Designing an antibody against Mycobacterium tuberculosis MT1330

The binder covered a patch of MT1330, an uncharacterized Mycobacterium tuberculosis protein, where a short loop joined two helical segments. Acidic side chains lay at one end of the loop and lysines beyond the other, with a glutamine and a tyrosine nearby.

Target sequence: MFTRRFAASMVGTTLTAATLGLAALGFAGTASASSTDEAFLAQLQADGITPPSAARAIKDAHAVCDALDEGHSAKAVIKAVAKATGLSAKGAKTFAVDAASAYCPQYVTSS

Starting antibody Fv: VH: QITLKESGPTLVKPTQTLTLTCTVSGFSLTTSKVHWIRQPPGKALEWLGVILLGGKTYYNAAFMSRLTITKDNSKNQVVLTMNNMDPVDTATYYCARSESALHYIDYWGQGTLVTVSS VL: DIQMTQSPSSLSASVGDRVTITCKASQDIDDDLAWYQQKPGKAPKLLIYDASSRFTGVPDRFSGSGYGTDFTFTISSLQPEDIATYFCQQDDTYPFTFGQGTKLEIK

The predicted pose of the binder on its target:
């Protein structure tokens, strides 16, 4: 579960694709077995979301996909993410989209 | 062009099992939900159930004991099976879709009238 | 199950009139409400989703509003081609449920 510190950290943290050097170093050390996780964490960092830990972010991303698999709407999932993490509605949407793009892309495709 | 089309028998005797097939085109069953809804003549629409992207189903409790919804993604088909038909089940049956993680239904089939008569 | 109570059940209006139809949910459904148009012998067509968003290709004269339990659908200037039955539907909670419909006729 995300904390209020995570939401405040998102507000006070400025991250760019260039600063993903930290995420790139971590990803370089974790090879093909975690390439999806590395891409997800890099995307969060590029979007200015700083989770309490990489493990928590990945767990919560899977929880997003589990909720979608159970038939919950994207709107309901975003609301739940905002409540659980303290992220703004926009931040919660960004997290949910990044999570779904990484782990359940069938829910992000629009037609 | 997004289309859904219901097919199956138009006349069923009481106690028989109804099987309707929804054939879809213009979208994938791996990225859309498909609902079954019916409309008795002159009455309100009734939601019967939904099959999700991954094949999980939810049914209206009023019909749950007699309903099965299945699909074959490669054939673009969703199948409704409704056991123990009764004259009160006479209705126009529709299949309809919701895209991806959206709840709202955007496209409907033309519907098929099923008459249950002894 | 969430009951959807729609009012009126029928109404008659002239071309150019403003038409208002209401829908009340038996419990809070946020803005998870859709409005459909159904012409005789045809399937419903989506007009409004999320209480107030117009679906693709829907003319500006159709609008919706509301949040929670009380919802309103409006046709700002009635046209001859708007003769139909109109339904609200909640898509908040399974089973999805529909209002009984409003039959709209032109005087």
């Amino acid at each position: 579960m995300f904390t209020r510190r995570f939401a405040a950290s998102m507000v006070g943290t400025t991250l760019t694709a260039a600063t993903l050097g930290l995420a790139a170093l971590g990803f370089a050390g974790t090879a093909s077995a975690s390439s999806t996780d590395e891409a997800f964490l890099a995307q969060l960092q590029a979007d200015g979301i700083t989770p309490p830990s990489a493990a928590r972010a990945i767990k919560d991303a899977h929880a997003v996909c589990d909720a979608l698999d159970e038939g919950h709407s994207a709107k309901a999932v975003i609301k739940a993410v905002a409540k659980a993490t303290g992220l703004s509605a926009k931040g919660a949407k960004t997290f949910a989209v990044d999570a779904a793009s990484a782990y359940c892309p069938q829910y992000v495709t629009s037609s | 062009q997004i289309t859904l089309k219901e097919s199956g028998p138009t006349l069923v005797k009481p106690t028989q099992t109804l099987t309707l097939t929804c054939t879809v085109s213009g979208f994938s069953l791996t990225t859309s939900k498909v609902h079954w809804i019916r409309q008795p003549p002159g009455k309100a629409l009734e939601w019967l159930g939904v099959i999700l992207l991954g094949g999980k189903t939810y049914y209206n409790a009023a019909f749950m004991s007699r309903l099965t919804i299945t699909k074959d993604n490669s054939k673009n088909q969703v199948v409704l099976t409704m056991n123990n038909m009764d004259p009160v089940d006479t209705a126009t049956y529709y299949c309809a879709r919701s895209e991806s993680a959206l709840h709202y239904i955007d496209y409907w089939g033309q519907g098929t009238l099923v008459t249950v008569s002894s | 199950d969430i009951q959807m109570t729609q009012s009126p059940s029928s109404l008659s209006a002239s071309v150019g009139d403003r038409v208002t139809i209401t829908c009340k949910a038996s419990q809070d459904i946020d803005d998870d409400l859709a409005w459909y148009q159904q012409k005789p012998g045809k399937a419903p067509k989506l007009l409004i989703y999320d209480a107030s968003s117009r679906f693709t290709g829907v003319p500006d004269r159709f609008s919706g509003s509301g949040y929670g339990t009380d919802f309103t659908f409006t046709i700002s200037s009635l046209q001859p081609e708007d003769i139909a039955t109109y339904f609200c539907q909640q898509d908040d909670t399974y089973p999805f449920t529909f209002g009984q419909g409003t039959k709209l006729e032109i005087k």

None of these binders was made or tested; all structures and outcomes were computed. HC and LC mark the binder's heavy and light chains, each numbered sequentially, and residues without a chain label belong to the target. Each trial mutated the best design so far, called the parent sequence.

1. With HC L to Y at position 52 and LC D to I at position 32, the binder was predicted to underperform the parent sequence. The tyrosine reached target H72 as well as G71, while isoleucine replaced a salt bridge to K75 with simple packing. The binder shifted, separating HC L53 from Q106 and Y107 and breaking the HC K56 bridge to E70. Neither mutation could be blamed alone.

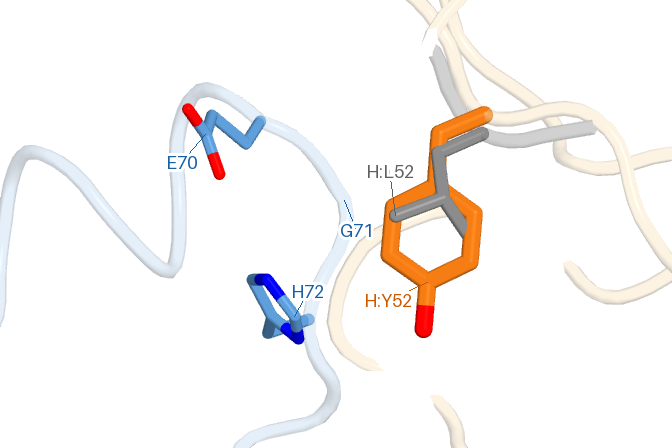
HC L to Y at position 52 near target E70, G71 and H72, with the old binder overlaid on the new pose (old side chain gray, new orange, target blue). In every panel, a dashed line is a polar contact in that particular model; the text goes by what most predictions agree on, which may be fewer bonds.

2. Predicted recognition deteriorated sharply after LC D to Y at position 31. The aspartate had formed a salt bridge with target K75, and with tyrosine the binder could not be placed reliably. A bulky, neutral ring was probably a poor substitute for that negative charge.

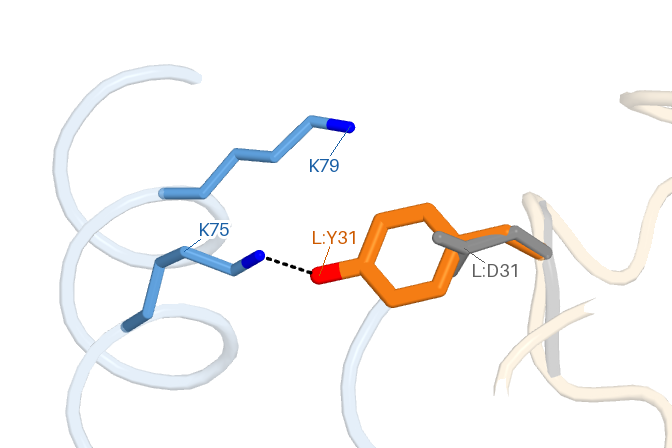
LC D to Y at position 31 near target K75 and K79, with the old binder overlaid on the new pose.

3. LC D to E at position 32 probably worsened predicted binding. Glutamate kept the K75 salt bridge and lay against that lysine. Elsewhere HC T31 settled against Q106, but HC L52 and HC Y58 lost their packing with G71 and E70, respectively. The longer acid may have nudged the binder out of position.

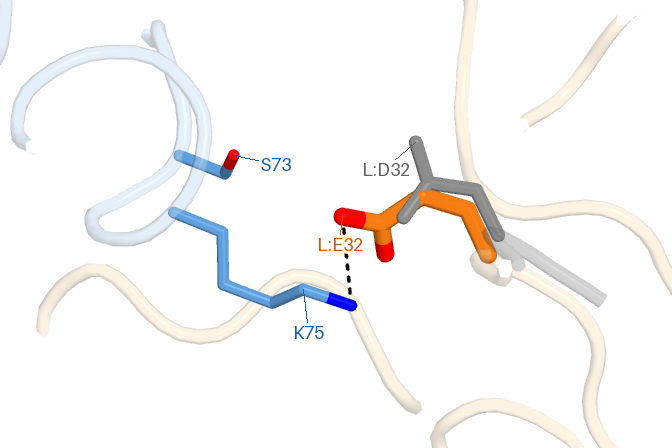
LC D to E at position 32, with target S73 and K75.

4. Against the parent sequence, HC T to I at position 31 was probably weaker in the prediction. Isoleucine rested on target Q106, which threonine had only grazed, and the third HC loop gained contacts with S110. The packing lost in trial 3 disappeared again, perhaps offsetting those gains.

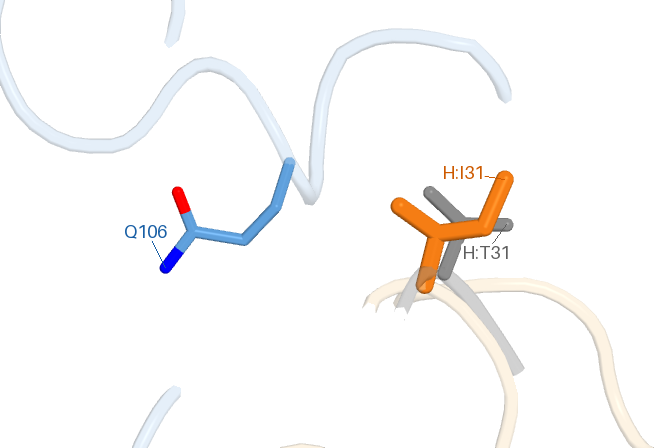
HC T to I at position 31, with target Q106.

5. With LC D to H at position 92, the binder was predicted to outbind the parent sequence, and the mutation was carried forward. Neither residue touched the target consistently, so the contacts did not explain the gain.

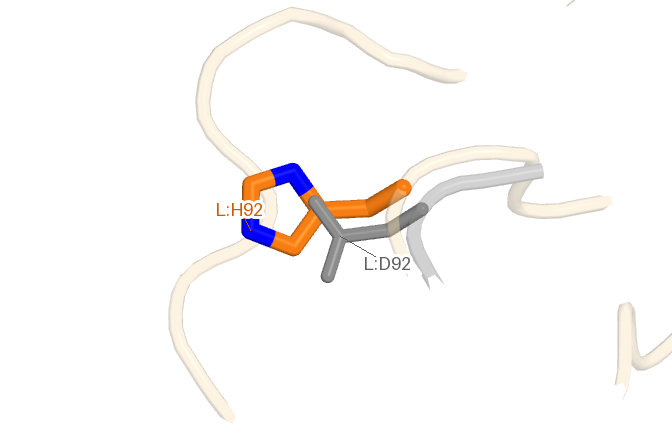
LC D to H at position 92, with no target residue close enough to draw.

6. Modelled recognition continued about unchanged after HC T to Q at position 31. Glutamine, although longer, still only brushed target Q106. HC E99 gained contact with T109 without evident benefit, and the parent sequence stayed.

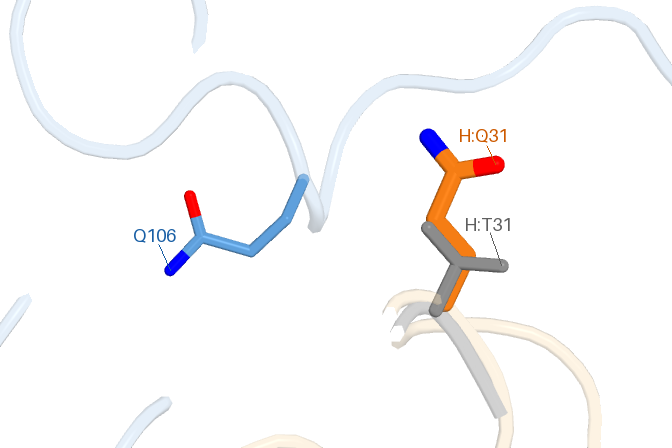
HC T to Q at position 31, with target Q106.

7. HC E to T at position 99 and HC S to M at position 100 together made predicted binding far worse. Glutamate had scarcely reached target T109, but serine had nestled against Y107 and hydrogen-bonded to its backbone. No dependable binding arrangement remained. Methionine's bulk and lack of a hydroxyl offered a plausible cause, though it was never tried alone.

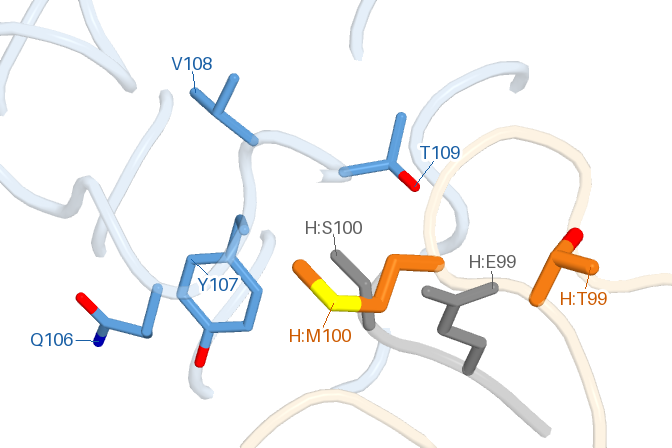
HC E to T at position 99 and S to M at position 100, with target Q106, Y107, V108 and T109.

8. Compared with the parent sequence, HC T to Y at position 31 was predicted to be roughly equivalent and was not kept. The ring lay against target Q106, while HC E99 and HC S100 gained contacts with T109. As with isoleucine, more contact here brought no advantage.

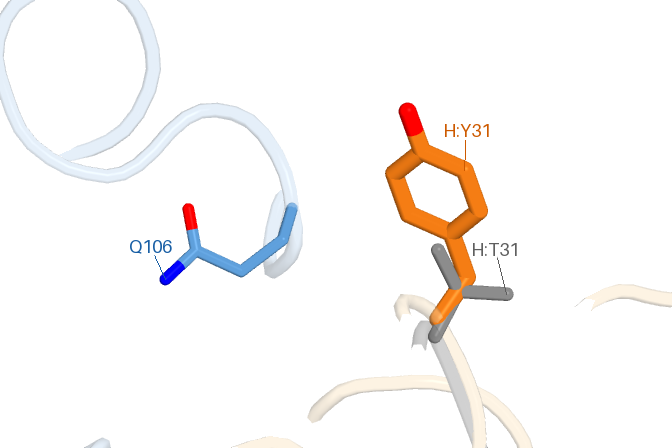
HC T to Y at position 31, with target Q106.

9. With HC H to Y at position 103 and LC D to Q at position 31, the binder was predicted to fall far below the parent sequence. Histidine had rested against target S73 and K75, and aspartate had paired with K75. The mutant found no convincing placement. Losing the charge at LC position 31 echoed trial 2, but the larger HC ring might also have interfered.

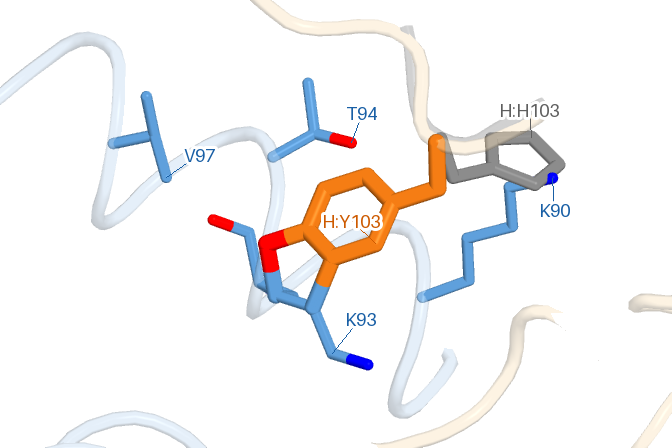
HC H to Y at position 103 near target K90, K93, T94 and V97, with the old binder overlaid on the new pose.

10. Computed recognition deteriorated greatly after HC L to Q at position 52 and LC D to W at position 30. Leucine had sat against target G71, whereas glutamine only skimmed E70 and G71. Tryptophan spread across K75, A76 and K79 but gave up the K79 salt bridge. The second HC loop also lost packing against Q106 and E70, and new contacts elsewhere with S111 and K75 apparently could not compensate.

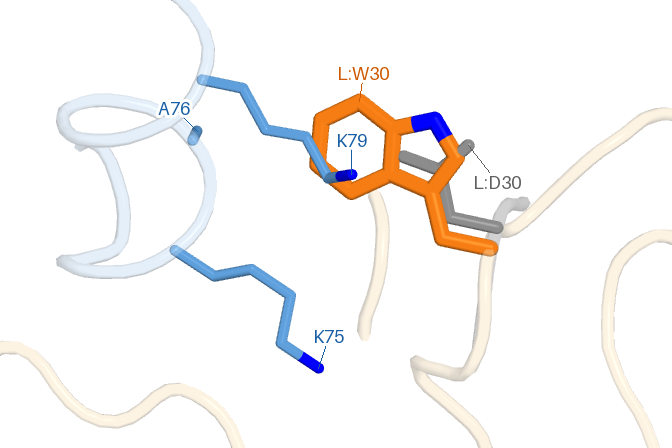
LC D to W at position 30, with target K75, A76 and K79.

11. HC I to L at position 105 gave better predicted binding and entered the parent sequence. Neither isomer had a lasting target contact. LC Y94 gained a hydrogen bond to the G71 backbone and HC E99 met T109, while HC Y58 lost packing against E70. The effect was presumably indirect, perhaps through the seating of the binding loops.

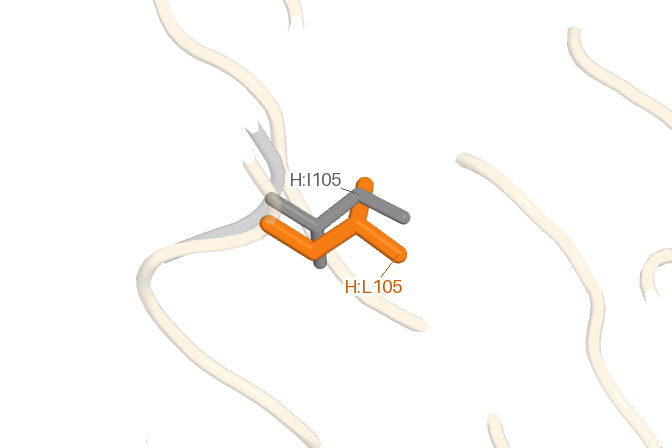
HC I to L at position 105, with no target residue close enough to draw.

12. Against the parent sequence, HC K to H at position 56 was predicted to be weaker. Lysine had formed a salt bridge with target E70, whereas histidine, shorter and mostly neutral, made no stable contact. The missing charge pair was the likely cause, although HC S100 also lost its packing against Y107.

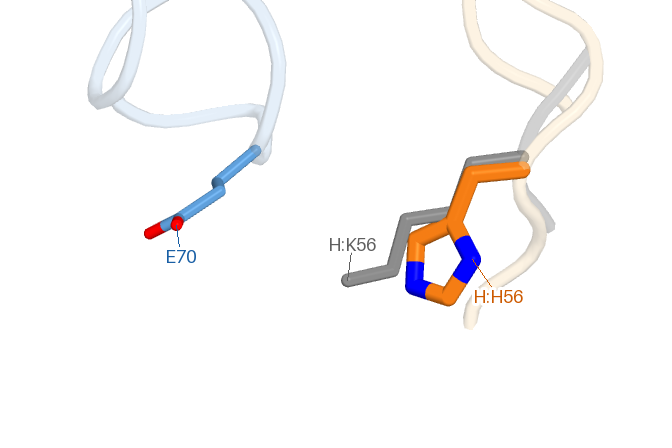
HC K to H at position 56, with target E70.

13. With HC S to A at position 32 and HC G to K at position 54, the binder was predicted to slightly outbind the parent sequence, and both mutations were kept. Neither old residue had engaged the target steadily, nor did the alanine. Lysine lay against target D69 and formed a salt bridge, making it the likelier contributor, though no trial isolated it. Meanwhile HC S100 moved its hydrogen bond from the backbone of Y107 to that of Q106, and HC E99 lost its packing with T109.

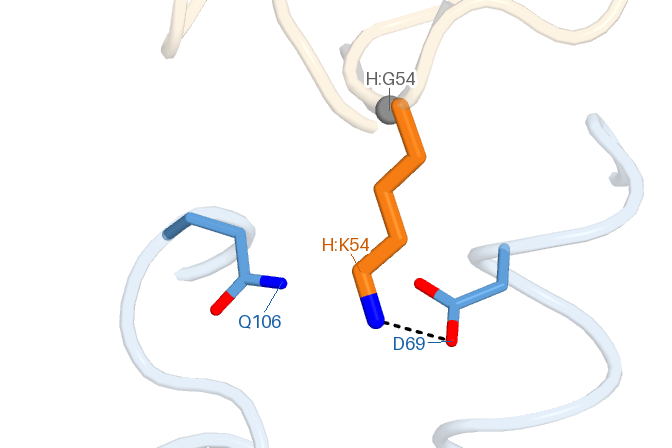
HC G to K at position 54, with target D69 and Q106.

14. Predicted recognition fell steeply after HC L to F at position 53. Both side chains rested on target Q106 and Y107. HC L52 lost packing against E70, while HC Y58 gained a hydrogen bond to E70 and LC Y94 leaned onto G71. These changes hardly explained so large a drop; the rigid ring may have fitted less well than leucine.

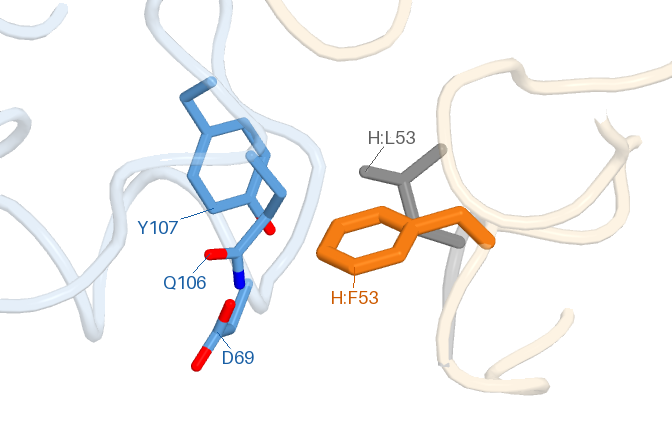
HC L to F at position 53, with target D69, Q106 and Y107.

15. HC Y to H at position 58 and LC S to T at position 53 together improved modelled binding, and both were carried forward. Histidine preserved tyrosine's hydrogen bond to the target E70 backbone, while LC position 53 had no regular contact before or after. LC Y94 gained packing against G71, but it had also done so in trial 14, so the source of the improvement remained unclear.

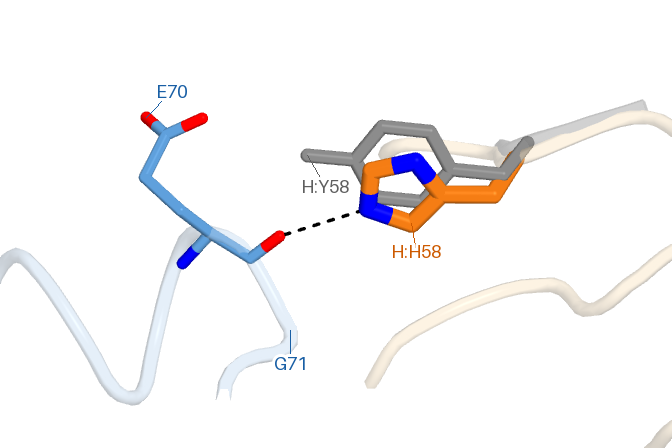
HC Y to H at position 58, with target E70 and G71.

16. Compared with the parent sequence, HC H to L at position 103 plus LC T to S at position 93 was predicted to be weaker. Leucine still touched target S73 but could not reproduce histidine's hydrogen bonds to the G71 and S73 backbone. Contacts with Q106, Y107 and K75 also thinned, although HC E99 reached S110 and S111. Neither residue at LC position 93 engaged the target steadily, which made the lost histidine the likelier cause.

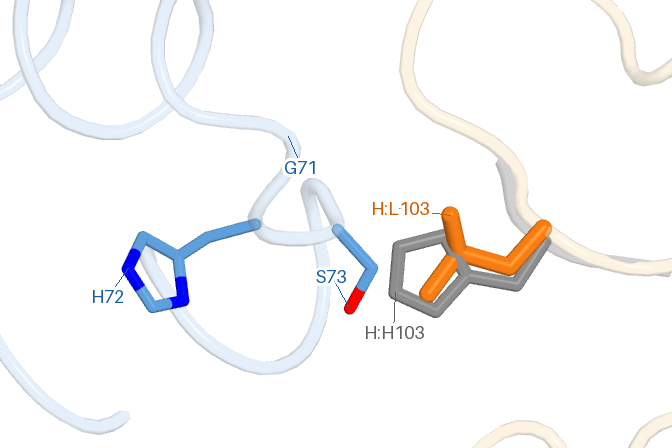
HC H to L at position 103, with target G71, H72 and S73.

The best design came from trial 15 and was predicted to bind far better than the start, with a confidently modelled interface. It carried HC A32, HC K54, HC H58, HC L105, LC T53 and LC H92.

Final sequence: VH: QITLKESGPTLVKPTQTLTLTCTVSGFSLTTAKVHWIRQPPGKALEWLGVILLKGKTHYNAAFMSRLTITKDNSKNQVVLTMNNMDPVDTATYYCARSESALHYLDYWGQGTLVTVSS VL: DIQMTQSPSSLSASVGDRVTITCKASQDIDDDLAWYQQKPGKAPKLLIYDASTRFTGVPDRFSGSGYGTDFTFTISSLQPEDIATYFCQQDHTYPFTFGQGTKLEIK

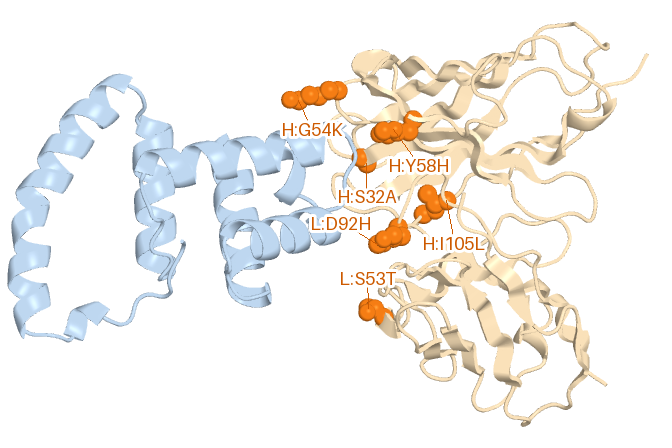
The final complex, with the target pale blue, the binder pale orange and side chains differing from the start as orange spheres.

The predictions favored matching charges on both sides of the target loop. LC D31, LC D32 and LC D50 paired with K75, and LC D30 with K79. At the acidic end, lysine was preferred at HC position 56 near E70, and probably at HC position 54 opposite D69.

Between them, polar rings at HC H58, HC H103 and LC Y94 hydrogen-bonded to the target backbone, while HC L52 covered E70 and G71. Around Y107, the favored design had leucine at HC position 53 and the small HC S100 and HC A101, the latter bonding backbone to backbone with A74.

The predictions argued against removing the LC acids that faced lysines, placing phenylalanine at HC position 53 and, less firmly, lengthening LC D32. Paired mutations also suggested caution in replacing HC L52, HC S100 or HC H103. Larger side chains at HC position 31 gained nothing, whereas LC H92 and HC L105 helped without steady target contact.